Researcher: The target is a tetratricopeptide repeat protein: MRISVILSYILFTTVSPVMAQNAYVSLGRQALFDGEFRKAVAHLERACVIDTTNADTYWMLGYSYYHNRAYKKCVTAYTKAISLKPVDGSAYLWRARAKSHMAKDPQISQSDKEKSLLGSIIDYTKALDIDGNDMLIYQNRAIAYREYGEFKLLSSKQADKARGVNSLKASITDLERVLNSDASRGDIENLIAISKEKLASATGRR

The starting nanobody, numbered sequentially along its chain, is: QVQLQESGGGLVQPGGSLRLSCAASGTKLKYNPTGWYRQAPGKERELVASIFPNGPTLYAESVEGRFTISRDNVKNTLYLQMNSLKPEDTAMYYCRDGDTGSWGQGTQVTVSS

The predicted pose of the binder on its target:
């Protein structure tokens, strides 16, 4: 902070991008913690226009987009955050969750749906690589594996059906990790049964 | 189902210290923005300290230099170390999970001689 800028003339000409960005970050952070995600997006977008190099600001913007159900913008914001700080497991986790939501859009093209489903699995896998064993992430990835498997099984091509079968097996493997960590999880047993039923149908077995 | 349980409050003399804890279940604190809030009687709840998943911490001006927020990712627990306590710090203290917006019941901090 320049001391001479305290003079009224210099204050008028020297409001720095850092001071303006700090104000928008502060307002956006407060709105985020208050659960006012529309306000958080408005402030954090302005902060990111002023300074495109702050990974933490993009992280908060992505989080605020997610809770506003703006999943495509969420993916874009977290992609920028990751490019600025590549070893942030939480950014990969939230981007994976957003990609899973994008895949459920009834207007999504089949090509974009495949990209979103695969991208979600890849991002969950990266989050696990960074942060280690996390049963919540294994559970989420298992659901993504099942959805990708179901998507591929709709194809008449044998190569796609094989990918679908392998994805269902991966779903079951992840869910078994979760169940092995807590055998009382009846909800996980139910998810395993769903993936096993789809696998049996796809392979013609009982 | 997020459950948050604060502890560590109490009665302390001015200049004293307390360490608050917030044990979380049903959520992973390391993936969400989390923070400590306080509410004095007749006042609105205010954010006093926050921590983000990748480490940055931010504090209200009134507590900066005296309070330290931290997170233990293994225990899934949020902490607030409060030093040089003043009567103005008297309040009910809460942690909040940013994912669900859930609140605990709070822990009372009373600073009086």
């Amino acid at each position: 902070m320049r001391i001479s800028v305290i003079l009224s003339y210099i204050l008028f000409t020297t409001v720095s991008p850092v001071m303006a960005q700090n104000a928008y970050v502060s307002l956006g952070r407060q709105a985020l913690f208050d659960g006012e995600f529309r306000k958080a997006v408005a402030h954090l977008e302005r902060a990111c226009v002023i300074d495109t190099t702050n990974a933490d600001t993009y992280w908060m913007l992505g989080y605020s987009y997610y809770h506003n159900r703006a999943y495509k913008k969420c993916v874009t914001a977290y992609t920028k955050a990751i490019s600025l700080k590549p070893v942030d497991g939480s950014a990969y986790l939230w981007r994976a969750r957003a990609k899973s939501h994008m895949a459920k859009d009834p207007q999504i093209s089949q090509s974009d749906k495949e990209k979103s489903l695969l991208g979600s699995i890849i991002d969950y896998t990266k989050a696990l690589d960074i942060d280690g064993n996390d049963m919540l992430i294994y559970q989420n990835r298992a659901i993504a594996y099942r959805e990708y498997g179901e998507f591929k099984l709709l194809s008449s091509k044998q190569a796609d059906k094989a990918r679908g079968v392998n994805s269902l097996k991966a779903s079951i493997t992840d869910l078994e990790r979760v169940l092995n960590s807590d055998a009382s999880r009846g909800d996980i047993e139910n998810l395993i049964a769903i993936s096993k039923e789809k696998l049996a149908s796809a392979t013609g077995r009982r | 189902q997020v459950q948050l349980q604060e502890s560590g409050g109490g009665l302390v003399q001015p200049g004293g210290s307390l360490r608050l804890s917030c044990a979380a279940s049903g959520t992973k604190l390391k993936y969400n923005p989390t923070g400590w809030y306080r509410q004095a009687p007749g006042k609105e709840r205010e954010l006093v300290a926050s921590i983000f998943p990748n480490g940055p911490t931010l504090y209200a001006e009134s507590v900066e230099g005296r309070f330290t927020i931290s997170r233990d990712n293994v225990k899934n627990t949020l902490y607030l170390q409060m030093n040089s306590l003043k009567p103005e710090d008297t309040a009910m203290y809460y942690c909040r999970d940013g994912d669900t917006g859930s609140w605990g019941q709070g822990t009372q901090v009373t600073v009086s001689s």

How does it sit?

Modeller: Against a mostly helical surface. The binder's Pro33, Tyr37, Leu47, Ser50 and Phe52 gather around target Phe33. Its Tyr31 lies against target Ser90, Leu93 and Ile137 and hydrogen-bonds to Asp131 and Asp134, while CDR3 reaches target Tyr63. These structures and all the binding effects, however plausible, are computed rather than measured.

Researcher: Does Arg96Tyr/Gly98Ala, in CDR3, improve complementarity?

Modeller: No, predicted binding is about unchanged. Tyr96 keeps the hydrogen bond to target Phe33's backbone, and both new side chains touch that residue. But binder Tyr37 loses its packing there, and position 98 its bond to target Tyr63. The starting design remains the reference, our best so far.

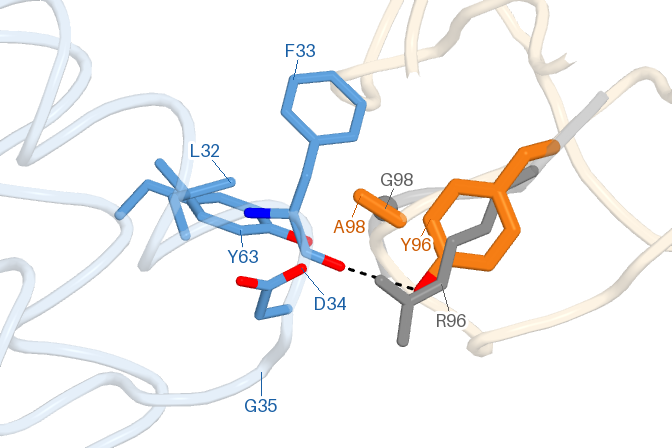
Arg96Tyr/Gly98Ala near target Phe33 and Tyr63, with old side chains gray, new ones orange and target residues blue. Each close-up shows one of several predicted models, with close polar atoms joined by dashes; the discussion ignores those that don't recur across predictions.

Researcher: Briefly, Pro56Leu/Asp99Asn and binding?

Modeller: Predicted to improve, so this becomes the reference. In CDR2, Leu56 rests against target Asp56, which proline only grazed, while Asn99 keeps the backbone bond to target Tyr63. Binder Tyr37 and Ser50 gain hydrogen bonds to target Asp34 and Arg29, respectively. Neither swap can take sole credit.

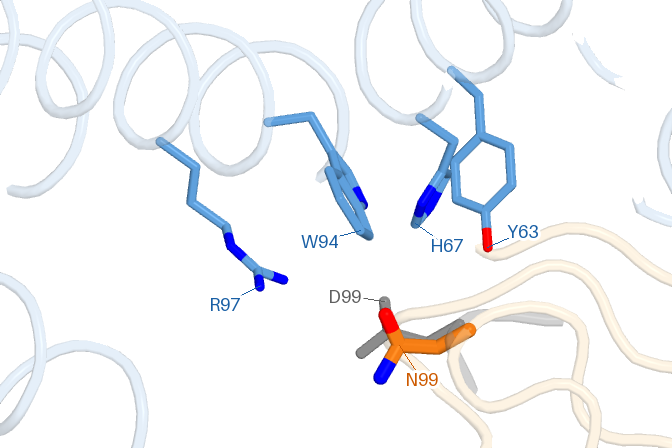
Asp99Asn beside target Tyr63, His67, Trp94 and Arg97.

Researcher: If we make Lys30Arg/Asn32Val in CDR1, do we lose affinity?

Modeller: Yes, predicted affinity falls. Arginine preserves the salt bridge to target Asp134, and position 32 stays at the fringe, brushing target Tyr63 but no longer Trp94. These contacts don't explain the loss.

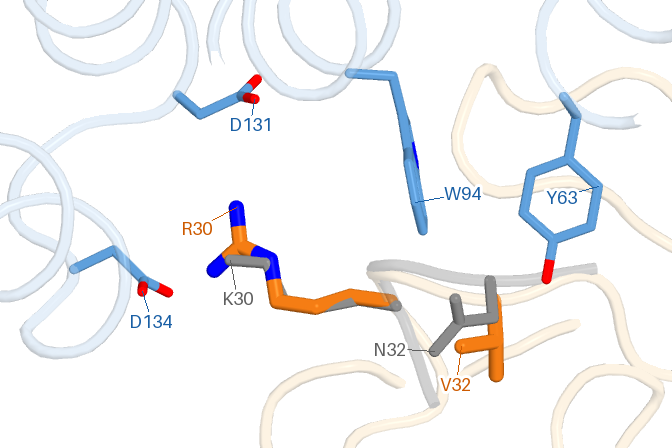
Lys30Arg/Asn32Val with target Tyr63, Trp94, Asp131 and Asp134.

Researcher: Does Asn54Thr give CDR2 a better fit?

Modeller: Yes, modelled binding improves, and we carry it forward. Threonine keeps the hydrogen bond to target Asp56, adding packing against Trp59 and a backbone bond to Lys85. Its small, branched side chain probably suits a spot that is both polar and aromatic. Binder Lys28 also takes over from Lys30 in the salt bridge to target Asp134.

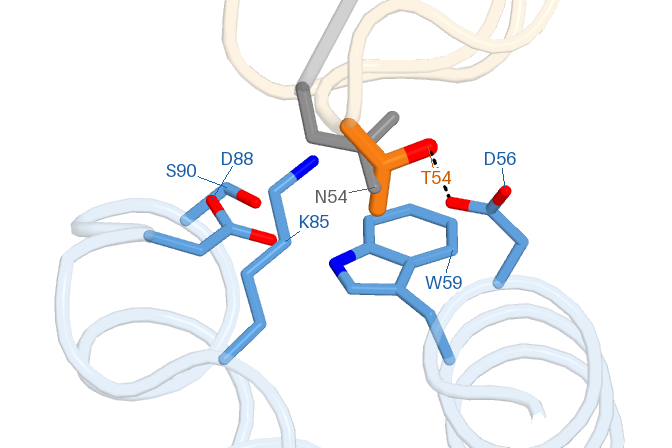
Asn54Thr among target Asp56, Trp59 and Lys85.

Researcher: What does Tyr31Asn/Tyr59Trp do to binding?

Modeller: Impairs it, in the prediction. Asn31 still touches target Leu93 and bonds to Trp94 and Asp134, but gives up most of the ring's packing, including Leu136 and Ile137. Either residue at binder position 59 only skims target Arg29, so the missing ring at 31 is the likelier cause.

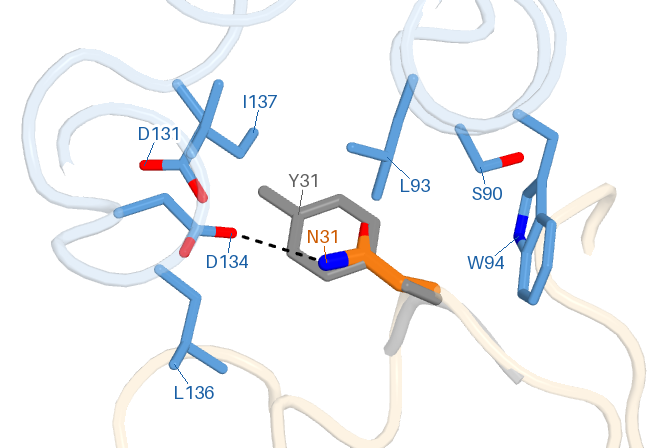
Tyr31Asn near target Leu93, Trp94, Asp134 and Ile137.

Researcher: Does Ser50Glu/Tyr59His, in CDR2, cost affinity?

Modeller: Yes, computed affinity falls sharply. Glu50 turns a hydrogen bond with target Arg29 into a salt bridge, while His59 makes no lasting contact. Binder Thr54, Leu56 and Asn99 lose contacts with target Lys85, Asp56 and His67, respectively. A charged group beside target Phe33 may cost more than the bridge repays, though the swaps aren't separated.

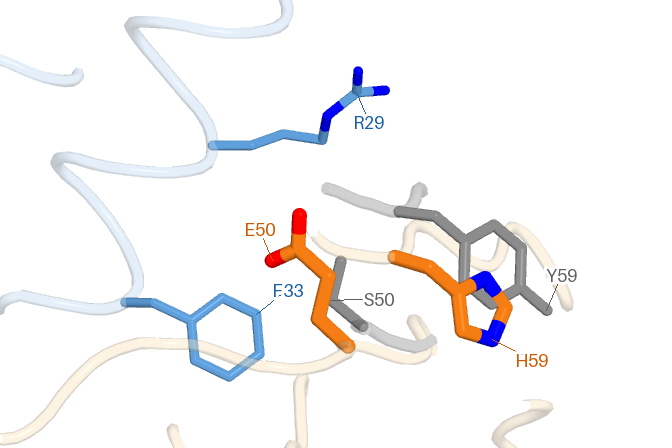
Ser50Glu/Tyr59His with target Arg29 and Phe33.

Researcher: Is complementarity better with Tyr31Phe/Asn99Phe?

Modeller: No, predicted binding holds about level, and the reference stays. Phe31 keeps most of the packing without the hydrogen bonds to target Asp131 and Asp134, suggesting the ring matters more than its hydroxyl. Phe99 trades bonds to target Tyr63 and His67 for packing against Phe37 and His67.

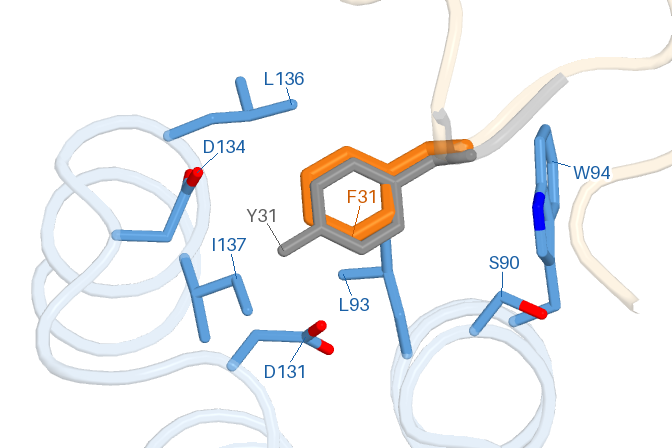
Tyr31Phe among target Leu93, Asp131, Asp134 and Leu136.

Researcher: Briefly, Tyr31Ser and binding?

Modeller: Predicted to weaken. Serine retains only the backbone bond to target Trp94. This lone swap supports the idea that target Leu93, Leu136 and Ile137 favor a large side chain covering them.

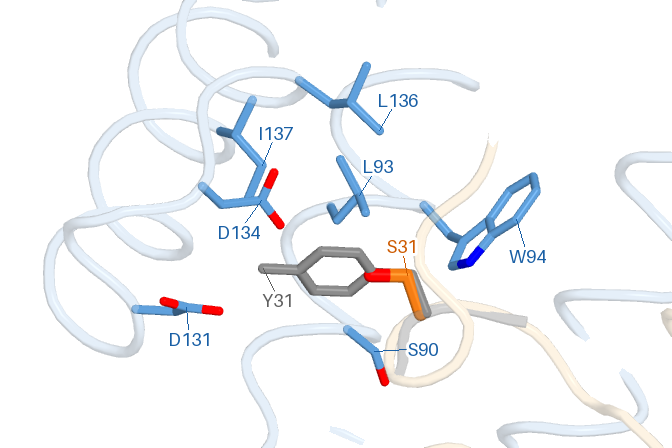
Tyr31Ser near target Leu93, Trp94, Leu136 and Ile137.

Researcher: Would Arg96Trp/Asn99Trp lose us affinity?

Modeller: Yes, modelled affinity drops. Trp96 lies against target Phe33, and Trp99 against Leu93, Trp94, Arg97 and Leu136. But the hydrogen bonds from both positions vanish, and binder Tyr31 loses touch with target Leu136. The extra bulk apparently fails to compensate.

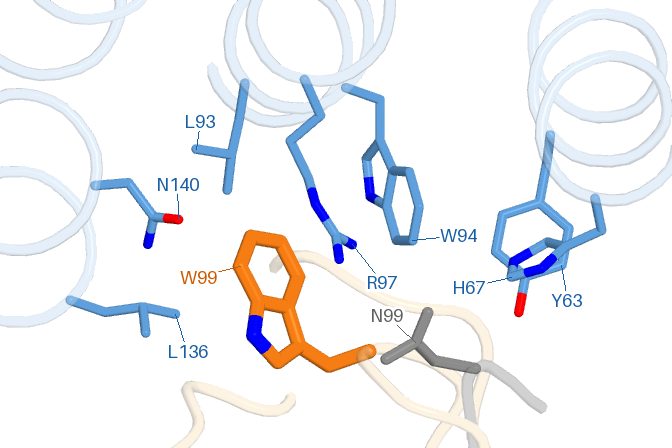
Asn99Trp with target Tyr63, His67, Trp94 and Leu136.

Researcher: Does Thr34Val/Thr54Asn improve the fit?

Modeller: No, predicted binding worsens. Position 34, in CDR1, scarcely reaches target Phe33 either way. Restoring Asn54 keeps the bond to target Asp56 but sacrifices the Trp59 and Lys85 contacts, so undoing the earlier gain probably explains it.

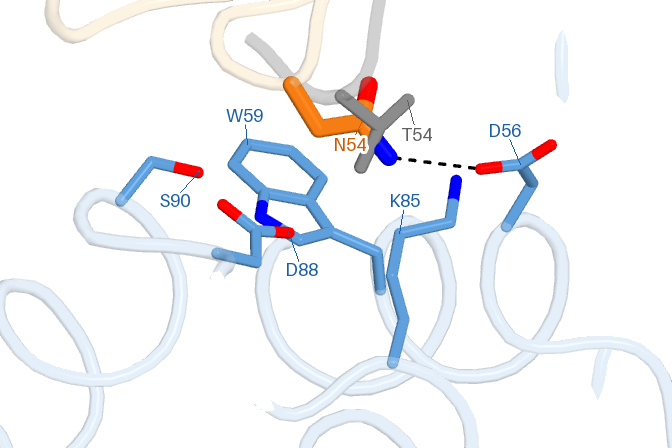
Thr54Asn beside target Asp56, Trp59 and Lys85.

Researcher: How does Lys28Gly/Ser50Pro affect binding?

Modeller: The prediction is weaker binding. Gly28 gives up contact with target Leu136 and the salt bridge to Asp134, though binder Lys30 resumes that bridge. Pro50 still touches target Phe33 but cannot hydrogen-bond to Arg29. Both swaps also change backbone flexibility, and either could be responsible.

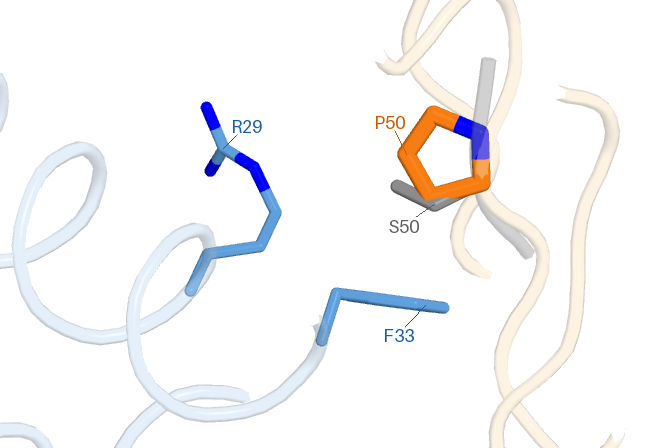
Ser50Pro next to target Arg29 and Phe33.

Researcher: If we make Tyr31Phe/Thr54Ile, do we lose affinity?

Modeller: Yes, a large loss is predicted. Phe31 keeps its packing but lacks the hydroxyl's bonds. Ile54 touches more of the target, including Asp88, yet loses the hydrogen bond to Asp56. Since Phe31 was tolerated in another pairing, I suspect the nonpolar isoleucine between those acidic residues.

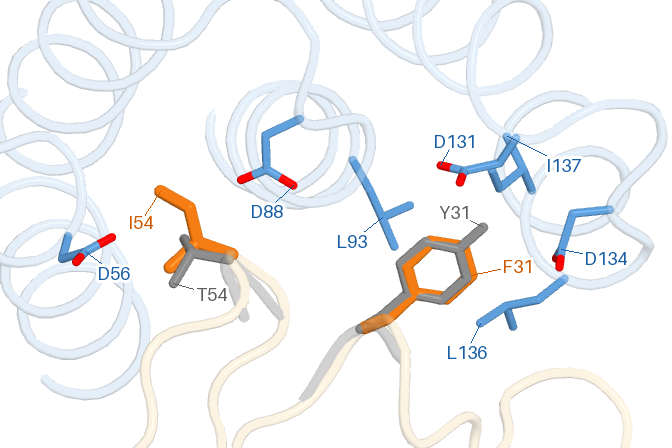
Tyr31Phe/Thr54Ile with target Asp56, Asp88, Asp131 and Asp134.

Researcher: Does Leu58Ala/Gly98Ala improve complementarity?

Modeller: Yes, computed binding improves, making this the reference. In CDR2, Ala58 still touches target Arg29, though without the backbone bond. Ala98 exchanges a bond to target Tyr63 for packing against Phe33. Binder Leu47 and Phe52 gain contact with target Gln30 and Leu32, respectively, suggesting a snugger seating. Ala98 brought no net gain alongside Tyr96, so the credit is uncertain.

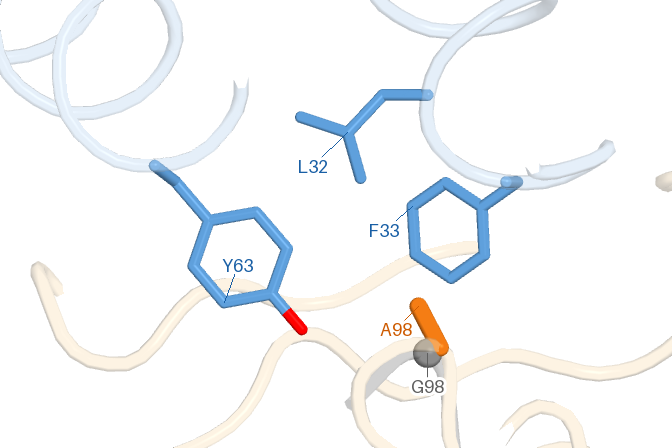
Gly98Ala near target Leu32, Phe33 and Tyr63.

Researcher: Briefly, Pro53Leu/Asn99Lys and binding?

Modeller: Predicted to suffer badly. Leu53, in CDR2, touches target Trp59 and Ser90 as proline did. Lys99 loses the bonds to target Tyr63 and His67 and puts a positive charge near Arg97. Repulsion is plausible, but losing proline's rigidity could also matter.

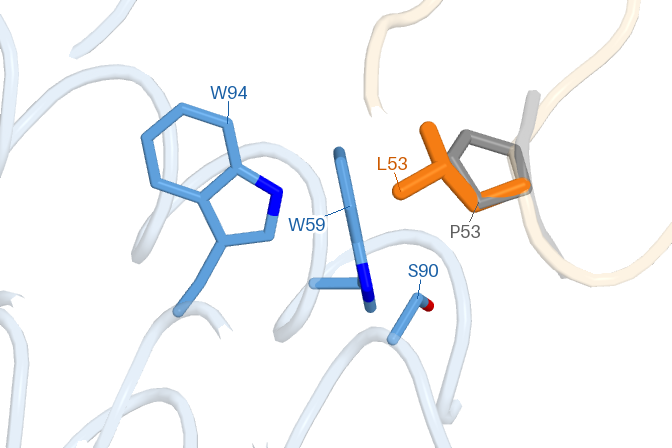
Pro53Leu with target Trp59, Ser90 and Trp94.

Researcher: Do we give up affinity with Thr34Val/Asn99Asp?

Modeller: No, predicted affinity is roughly kept, and the reference stands. Val34 remains peripheral, while Asp99 preserves the contacts with target Tyr63, His67 and Trp94. That hints that Leu56 mattered more than Asn99 in their joint gain.

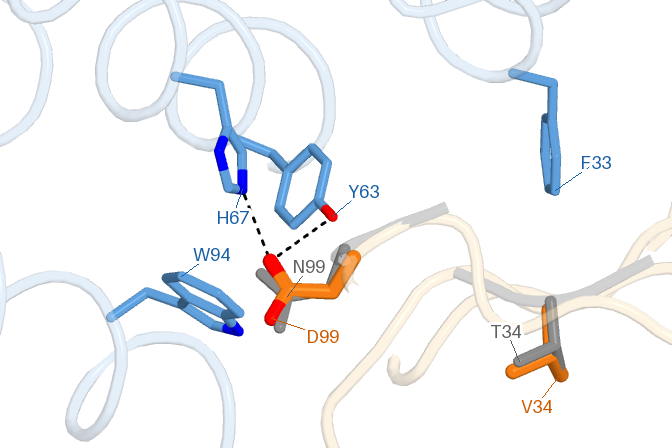
Thr34Val/Asn99Asp with target Phe33, Tyr63, His67 and Trp94.

Researcher: Does Pro33Ser make CDR1 more complementary?

Modeller: No, modelled binding is far worse. Proline nestles among target Leu32, Phe33, Trp59 and Tyr63, whereas serine loses Leu32 and Trp59. This hydrophobic pocket seems to favor the compact, rigid ring.

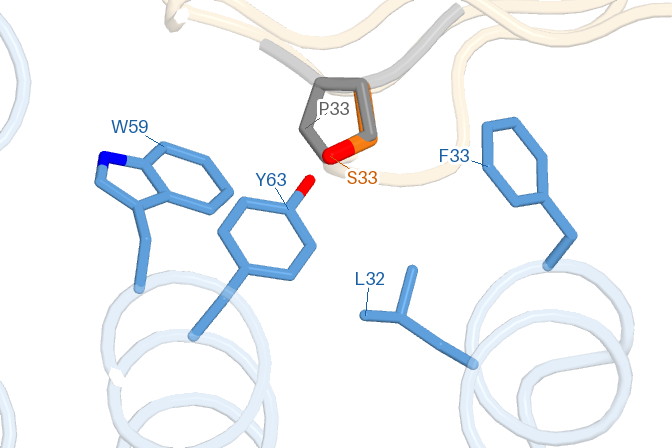
Pro33Ser among target Leu32, Phe33, Trp59 and Tyr63.

Researcher: What about Phe52Asp/Pro53Leu and binding?

Modeller: Predicted to be severely impaired, with no reliable placement from which to read new contacts. Phe52 had covered target Arg29, Leu32, Phe33, Trp59 and Met60. A charge should suit that largely hydrophobic patch poorly, although Leu53 also appears in another much weaker mutant.

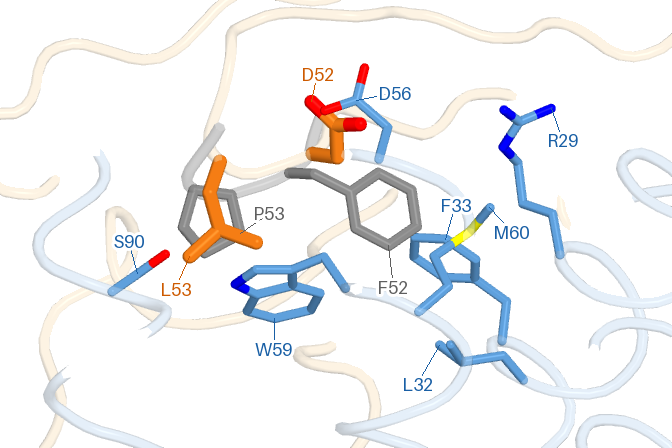
Phe52Asp/Pro53Leu with target Arg29, Phe33, Trp59 and Met60.

Researcher: If we make Pro33Val/Ala98Leu, does affinity fall?

Modeller: Yes, steeply in the prediction. Val33 loses target Leu32, which Leu98 now touches along with Phe33. Binder Tyr37 and Asn99 lose their bonds to target Asp34 and His67, respectively. Hydrophobicity alone may not replace proline's shape, or Leu98 may crowd the site.

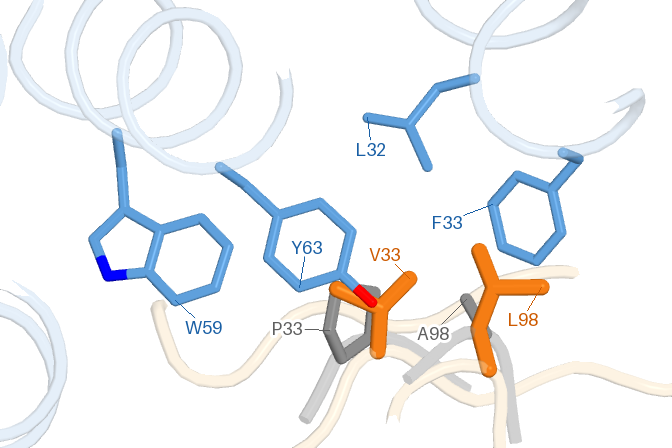
Pro33Val/Ala98Leu among target Leu32, Phe33, Trp59 and Tyr63.

Researcher: Which design comes out best?

Modeller: The one carrying Asn54Thr/Pro56Leu/Leu58Ala/Gly98Ala/Asp99Asn, predicted to bind far better than the start, with a confidently modelled interface: QVQLQESGGGLVQPGGSLRLSCAASGTKLKYNPTGWYRQAPGKERELVASIFPTGLTAYAESVEGRFTISRDNVKNTLYLQMNSLKPEDTAMYYCRDANTGSWGQGTQVTVSS

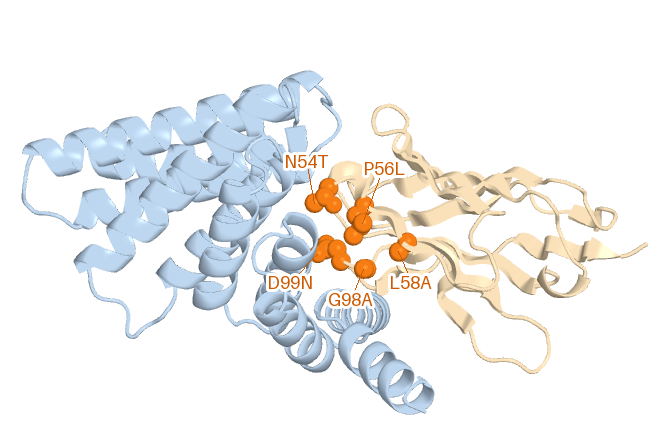
The whole final complex, with the target pale blue, the binder pale orange and side chains that differ from the start as orange spheres.

Researcher: What does this target want from a binder?

Modeller: The predictions favor close-fitting nonpolar groups over target Leu32, Phe33 and Trp59, supplied by binder Pro33 and Phe52, with Pro53 retained alongside. They favor an aromatic ring at binder position 31, covering target Leu93, Leu136 and Ile137, and threonine at 54, which both packs and bonds to target Asp56. Leu56 and the alanines at 58 and 98 belong to favorable pairs, without individual proof. At 99, asparagine or aspartate suits target Tyr63 and His67, and phenylalanine appears tolerable.

They argue against shrinking binder position 31 or replacing Pro33. Less certainly, since these swaps came in pairs, they disfavor acidic residues at 50 or 52, isoleucine at 54, lysine at 99 and tryptophans at 96 and 99. An added salt bridge or broader contact does not by itself mean better predicted binding.